Target, a sequence from NACHT, LRR and PYD domains-containing protein 12-like: MLQMSEEPLDELNAMKYNTSYEGRRRLIPAVINCRKALFSGCNLSDQHCEIVSSALQSSNCVLRELDLSNNDLQDSGVKFISDGLKNPNCQLQILRY

Starting binder, a 125-residue nanobody: QVQLQESGGGLVQAGGSLRLSCAASGRTYYLLSMGWFRQAPGKEREFVAAIQFIRDITKYVDSVKGRFTISRDNSKNTVYLEMNSLKPEDTAVYYCGAGNVLIEPTDGIGLYDYWGQGTQVTVSS

Here is the predicted structure of the unmutated complex.
Amino acid sequence: MLQMSEEPLDELNAMKYNTSYEGRRRLIPAVINCRKALFSGCNLSDQHCEIVSSALQSSNCVLRELDLSNNDLQDSGVKFISDGLKNPNCQLQILRY
Amino acid sequence: QVQLQESGGGLVQAGGSLRLSCAASGRTYYLLSMGWFRQAPGKEREFVAAIQFIRDITKYVDSVKGRFTISRDNSKNTVYLEMNSLKPEDTAVYYCGAGNVLIEPTDGIGLYDYWGQGTQVTVSS
């Protein structure tokens, strides 16, 4: 499983690491250590958006591209992500949802 | 399912001004940015200006800097392009684009998912 390391991953694709949606959802905290994170169709909820938002606000986060498409994030999930994007530490350049 | 409707185009003398509007409707809460592109006859569609909704960061093509201003009205899901000091070379069909893609405004046309039908701007000398 992914760990905090000195060198960030270029890409984390949740579909490559686990066939269960629970296993894929457990990868969400690892977004802070990768430049591109693909979580399309992972049955994510607004709770996962809150975790992502916290990561986006960290100065340690190197994430540049995030795909959350095909998840029912609800308005509350979109709001969590929006709040994270407003933080000046956020370096994200591309977001799909 | 986002629909975009441009308005405000028309004929104007060189040195004049126009204000374009682009109203978004449908599932707009996912939109992160909107922008303006233009296409003159026989040319490819080119970037004009974009605004990102999170921090209201803007980007302009160099040829319009200081003359055009992009802004938005959050309460109406509407983006405006104020065009001042218009020149004949600004003549084009102006298209509004929107996407759920960006933290920084982009000139990358392929990152805009939704498009309006365009509004004609004609600047006569």

The target site combines helical residues (Asp75, Val78, Ser82, Leu85, Lys86), a short strand (Ile94 to Arg96) and loop residues (Asn71 to Gln74, Cys90, Leu92, Gln93, Tyr97). It offers hydrophobic side chains to pack against and backbone groups available for hydrogen bonding. Numbering runs sequentially along each chain and follows no antibody scheme.

The nanobody starts with all three of its binding loops engaged. In CDR1, Tyr29 and Tyr30 rest on target Val78, Tyr30 also reaches Tyr97, and Leu32 lies against Leu95 and Tyr97. In CDR2, Ile54 meets target Leu85 and Lys86, while Arg55 hydrogen-bonds to the Leu85 backbone. In CDR3, Asn100 touches target Tyr97, Val101 pairs its backbone with that of Leu95, and Ile103 contacts Leu92 and Gln93.

Every structure and outcome here comes from computation, and no affinity has been measured. Each step mutates the current lead, meaning the best nanobody so far, and is judged against it.

## Step 1: Positions 54 and 100

Ile54→Asp/Asn100→Phe scores below the starting design, which remains the current lead. The variant has no reliable modelled pose, so its contacts are unknown. Aspartate puts a charge where isoleucine lay against target Leu85 and Lys86, a plausible cost, but the bulkier phenylalanine at the Tyr97 contact could also be responsible.

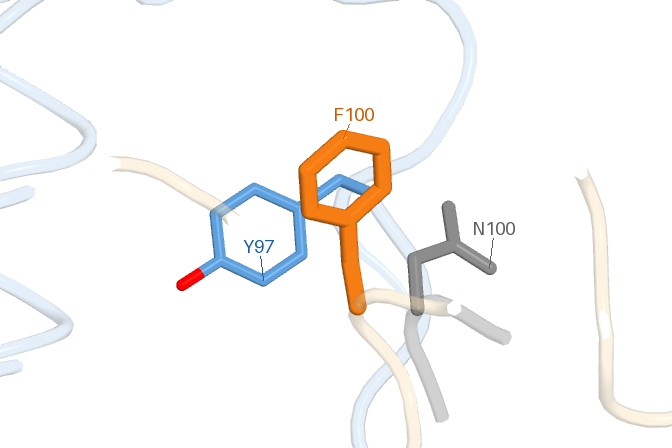
Asn100→Phe beside target Tyr97, with the old side chain in gray, the new one in orange and target residues in blue. These views use one predicted model apiece and draw its polar contacts as dashes; the discussion ignores those that don't recur across predictions.

## Step 2: Positions 100 and 102

Asn100→Arg/Leu102→Met is predicted to be advantageous and becomes the current lead. Arg100 forms a backbone-to-backbone hydrogen bond with target Tyr97. Where Leu102 only grazed target Gln93 and Ile94, Met102 nestles against Leu85, Leu92, Gln93 and Leu95 and pairs with the Leu95 backbone. Binder Ile103 gives up its contacts with Leu92 and Gln93.

Flexible, unbranched methionine may fit this largely hydrophobic patch while letting CDR3 lie along the target strand, although the two mutations cannot be credited separately.

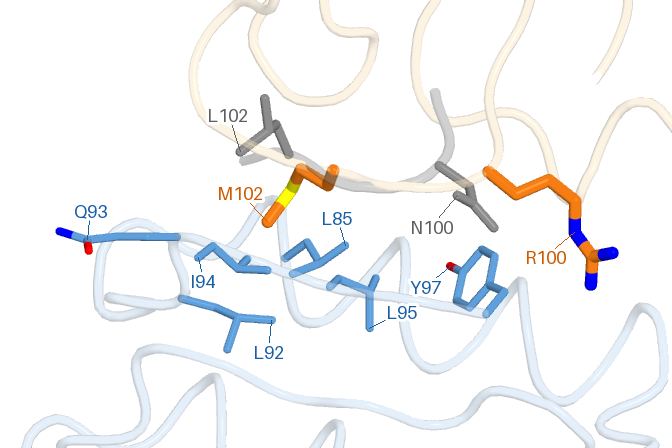
Leu102→Met and Asn100→Arg with target Leu85, Leu92 to Leu95 and Tyr97.

## Step 3: Positions 30 and 102

Tyr30→His/Met102→Gly is strongly disfavored by the calculation and is dropped. No dependable pose emerges. In the current lead, Tyr30 hydrogen-bonds to the backbone of target Gln74 and lies against Val78 and Tyr97. Histidine has a shorter reach, and glycine removes the methionine side chain altogether, so either mutation could undermine the interface.

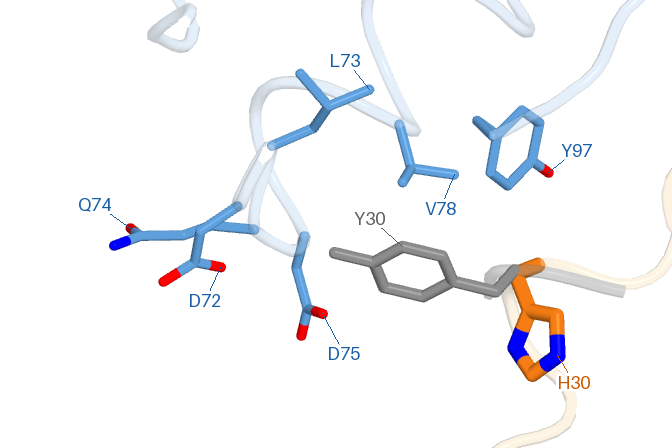
Tyr30→His with target Asp72 to Asp75, Val78 and Tyr97.

## Step 4: Positions 101 and 103

The predicted effect of Val101→Ile/Ile103→Thr is positive, and both mutations are carried forward. Ile101 leans on target Arg96 as valine did, while Thr103 only brushes Gln93 and Ile94, giving up isoleucine's packing on Ile94. Elsewhere, binder Tyr29 gains contact with target Val78, and binder Arg27 loses a salt bridge to target Asp75. These exchanges do not clearly explain the gain.

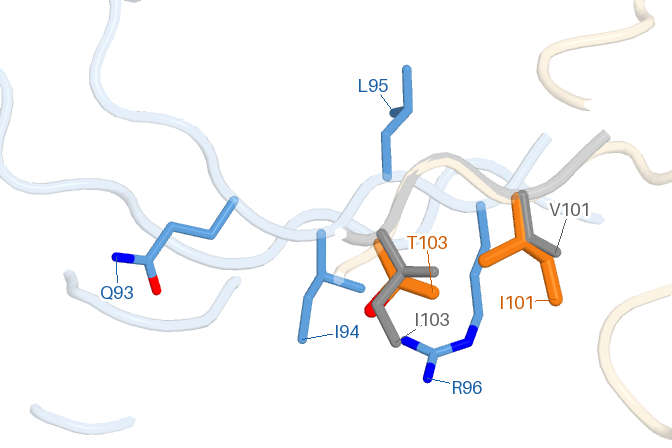
Val101→Ile and Ile103→Thr beside target Gln93 to Arg96.

## Step 5: Positions 29 and 56

Tyr29→Ser/Asp56→Gly scores above the current lead and replaces it. Tyr29 rested against target Asp75 and Val78, whereas Ser29 hydrogen-bonds to Asp75. A small hydroxyl side chain may suit that carboxylate better than an aromatic ring does. Position 56 has no lasting target contact before or after, though glycine could contribute by changing the flexibility of CDR2.

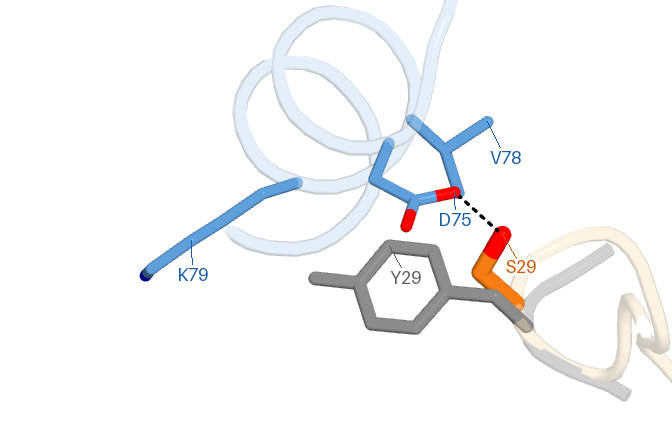
Tyr29→Ser with target Asp75, Val78 and Lys79.

## Step 6: Positions 100 and 102

With Arg100→Asn/Met102→Leu, predicted binding is much weaker, and the current lead stands. Restoring the original residues leaves no trustworthy pose. This suggests that the interface depends on the pair from step 2, with its backbone bonds to target Tyr97 and Leu95, without showing which member matters more.

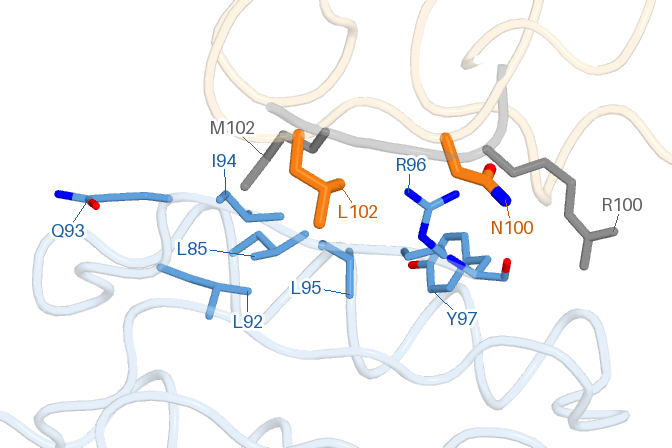
Met102→Leu and Arg100→Asn, laid onto the earlier design's pose, with target Leu85 and Leu92 to Tyr97.

## Step 7: Position 32

Leu32→Phe is predicted to be severely damaging and is discarded. Leucine sits against target Leu95 and Tyr97, but the phenylalanine variant cannot be placed with confidence. Both side chains are hydrophobic, so size or shape is the likely problem: a rigid ring may not fit where leucine does.

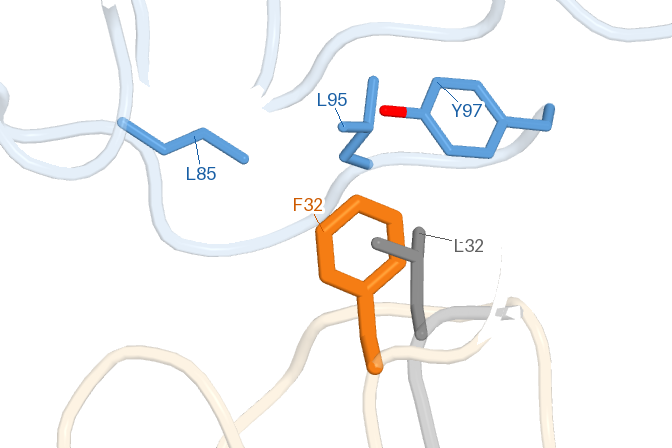
Leu32→Phe with target Leu85, Leu95 and Tyr97.

## Step 8: Position 53

The calculation favors Phe53→Leu, which joins the current lead. Neither side chain makes sustained contact with the target. Neighboring Ile54 gains target Lys86 and loses Ser82, while binder Thr103 loses packing against target Ile94. A small adjustment of CDR2 is possible, but the contacts offer no clear explanation.

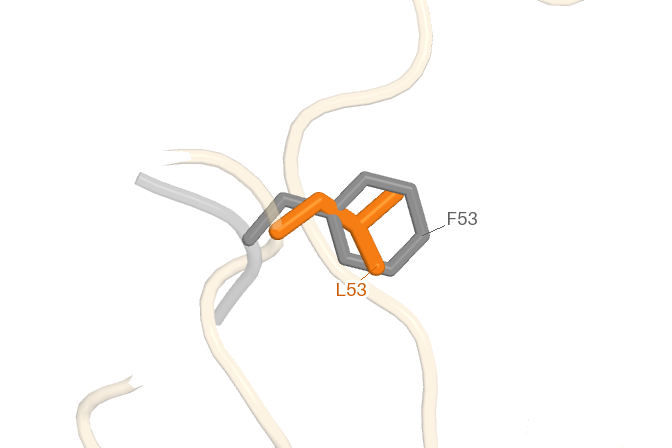
Phe53→Leu, with no target residue near enough to be drawn.

## Step 9: Position 30

Tyr30→Arg has a negative predicted effect, so tyrosine stays. Arginine keeps the packing on target Val78 and Tyr97 and the hydrogen bond to the Leu73 backbone. It also adds a salt bridge to Asp75, but loses the bond to the Gln74 backbone. The new charge pair apparently does not make up for tyrosine's ring and well-placed hydroxyl, perhaps because exposed salt bridges compete with water.

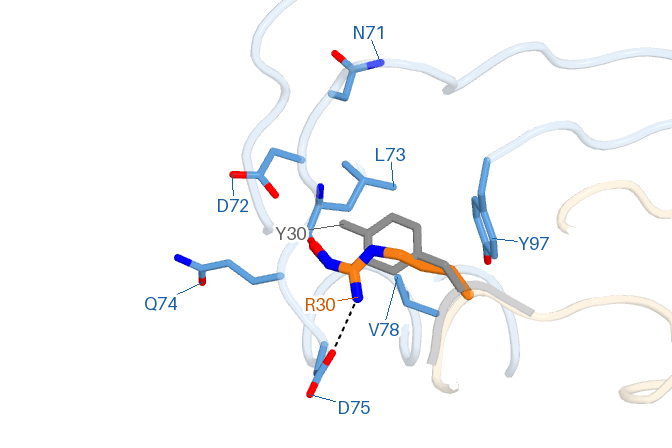
Tyr30→Arg with target Asn71 to Asp75, Val78 and Tyr97.

## Step 10: Positions 100, 102 and 104

Arg100→Asn/Met102→Phe/Glu104→Ala scores far below the current lead and is set aside. Asn100 retains the backbone bond to target Tyr97 but loses arginine's packing there. Phe102 keeps methionine's contacts and adds target Ile94, while position 104 still only skims Gln93. Binder Arg55 shifts its hydrogen bond from the backbone of target Leu92 to that of Cys90.

The lost packing and the shifted Arg55 may contribute, but such modest changes do not readily account for so large a drop.

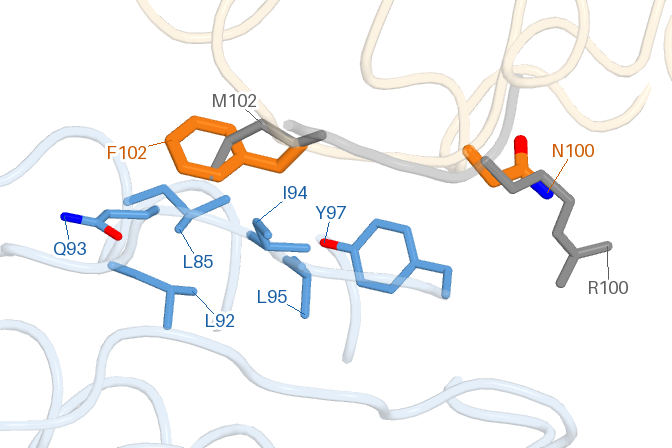
Met102→Phe and Arg100→Asn with target Leu85, Leu92 to Leu95 and Tyr97.

## Step 11: Positions 57, 105 and 111

Predicted binding is stronger with Ile57→Pro/Pro105→Asp/Leu111→Ile, and this variant becomes the current lead. None of these positions steadily touches the target in either design. However, binder Ile54 regains target Ser82, Arg55 now packs against Leu85, and Met102 picks up Leu92. Proline restricts backbone motion, so moving it into one loop and out of another may reposition the contacting residues, though no single mutation can be credited.

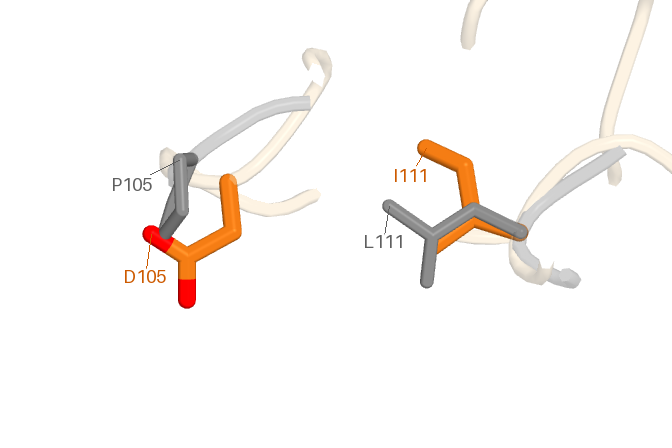
Leu111→Ile and Pro105→Asp, with no target residue within drawing range.

## Step 12: Positions 54 and 100

Ile54→Leu/Arg100→Lys is disfavored by the calculation and is not kept. Lys100 reproduces arginine's packing and backbone bond with target Tyr97. Leu54 holds on to target Ser82 but loses Leu85 and Lys86, while binder Arg55 loses Leu85 and Met102 loses Ile94. The contacts point toward position 54, where isoleucine's branching may fit the helix better, but an effect of lysine cannot be excluded.

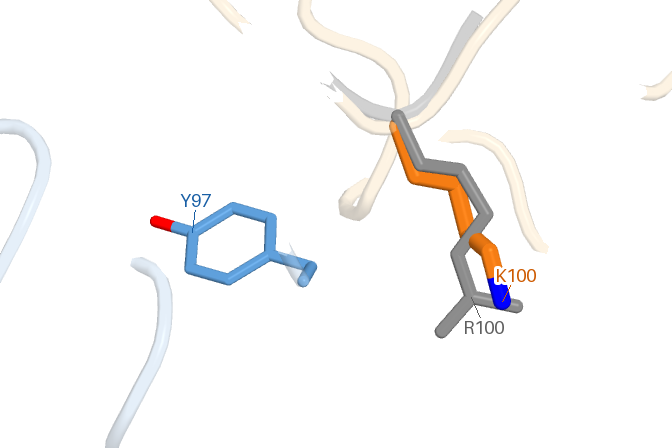
Arg100→Lys beside target Tyr97.

## Step 13: Positions 55, 101 and 102

The predicted effect of Arg55→Ser/Ile101→Leu/Met102→Val is strongly negative, leaving the current lead in place. The model finds no convincing pose. Serine probably cannot match arginine's reach to target Leu85 and the Leu92 backbone, and valine is short for the patch that methionine covers. Leucine also reshapes the contact with target Arg96, so the cause is unresolved.

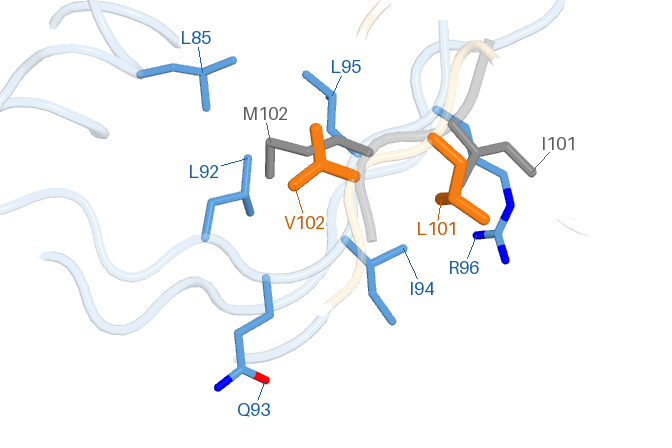
Met102→Val and Ile101→Leu with target Leu85 and Leu92 to Arg96.

## Step 14: Position 101

Ile101→Thr is predicted to be tolerated, scoring about level with the current lead, which keeps isoleucine. Threonine only lightly touches target Leu95 and Arg96, so isoleucine's packing on Arg96 seems to contribute little. Both residues branch at the beta carbon and suit an extended backbone, which may matter more here.

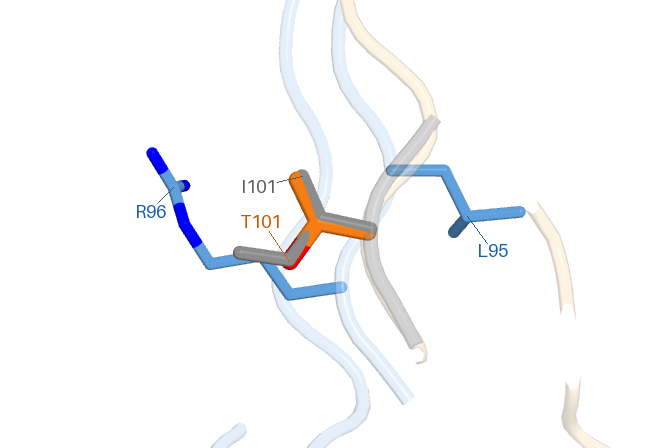
Ile101→Thr beside target Leu95 and Arg96.

## Step 15: Positions 29 and 102

Ser29→Gly/Met102→Asn is predicted to be very damaging and is not adopted. Gly29 loses the hydrogen bond to target Asp75 and merely grazes Val78 and Tyr97. Asn102 preserves backbone pairing with target Leu95 but none of methionine's packing, as might be expected of a short polar side chain facing leucines. Binder Arg55 also moves its hydrogen bond from the backbone of target Leu92 to that of Asn87. Either mutation could drive the decline.

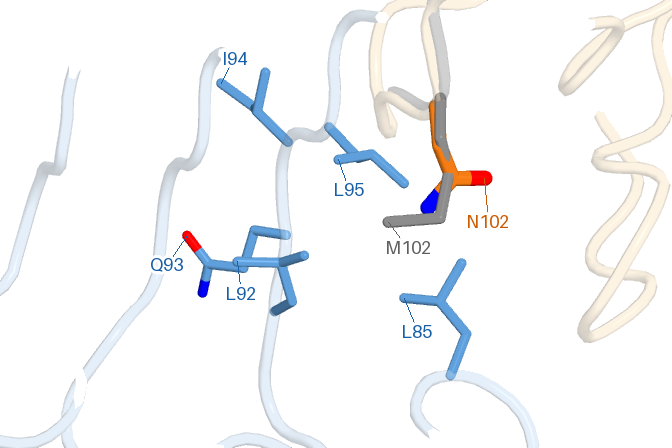
Met102→Asn with target Leu85 and Leu92 to Leu95.

## Step 16: Positions 29 and 102

Ser29→Met/Met102→Gln scores far below the current lead, which is retained. Met29 trades the hydrogen bond to target Asp75 for packing on Asp75, Val78 and Lys79. Gln102 keeps the Leu95 pairing and bonds to the Leu92 backbone, but loses methionine's packing. Binder Arg55 loses its own bond to Leu92, and Tyr30 loses its bond to target Leu73.

Glutamine is about as long as methionine, which suggests that nonpolar character matters at 102, although the mutation at 29 clouds the comparison.

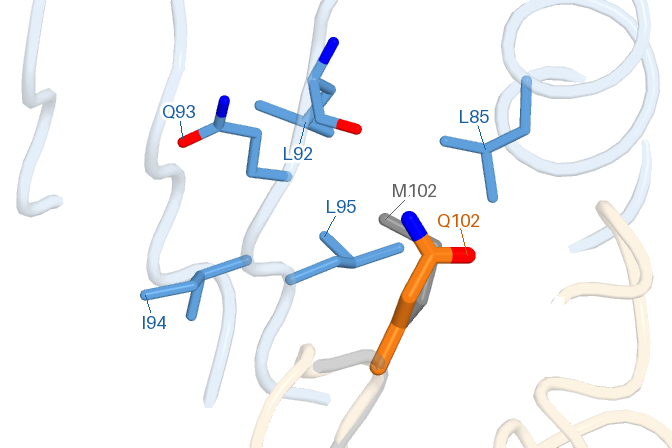
Met102→Gln with target Leu85 and Leu92 to Leu95.

## The resulting design

The best design overall comes from step 11. It scores far above the starting nanobody and has a confidently predicted interface. Relative to the start, it carries Tyr29→Ser/Phe53→Leu/Asp56→Gly/Ile57→Pro/Asn100→Arg/Val101→Ile/Leu102→Met/Ile103→Thr/Pro105→Asp/Leu111→Ile.

Final sequence: QVQLQESGGGLVQAGGSLRLSCAASGRTSYLLSMGWFRQAPGKEREFVAAIQLIRGPTKYVDSVKGRFTISRDNSKNTVYLEMNSLKPEDTAVYYCGAGRIMTEDTDGIGIYDYWGQGTQVTVSS

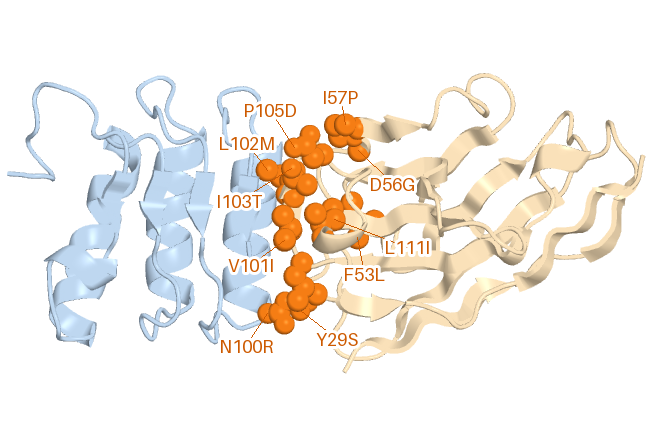
The whole final complex, with the target in pale blue, the binder in pale orange and side chains that differ from the start as orange spheres.

## What this target wants from a binder

The predictions favor a CDR3 that pairs its backbone with target Leu95 and Tyr97 and adds side-chain packing. That means a long side chain at binder position 100, with arginine the best supported, and flexible, nonpolar methionine at 102 to cover target Leu85 and Leu92 to Leu95. Every variant replacing Met102 scores much lower, though each carries other mutations too. Position 101 accepts isoleucine or threonine.

In CDR1, the calculation prefers a small hydrogen-bonding residue at 29 for target Asp75, tyrosine at 30 for the Leu73 and Gln74 backbone and for Val78 and Tyr97, and leucine at 32 against Leu95 and Tyr97. In CDR2, it favors isoleucine at 54 on the helix and arginine at 55 reaching the Leu92 backbone. Loop positions away from the target, such as 53, can also improve the prediction.

The clearest choices to avoid are phenylalanine at 32 and arginine at 30, each disfavored on its own. Evidence from combined mutations also argues against small or polar residues at 102, asparagine at 100, and aspartate or leucine at 54.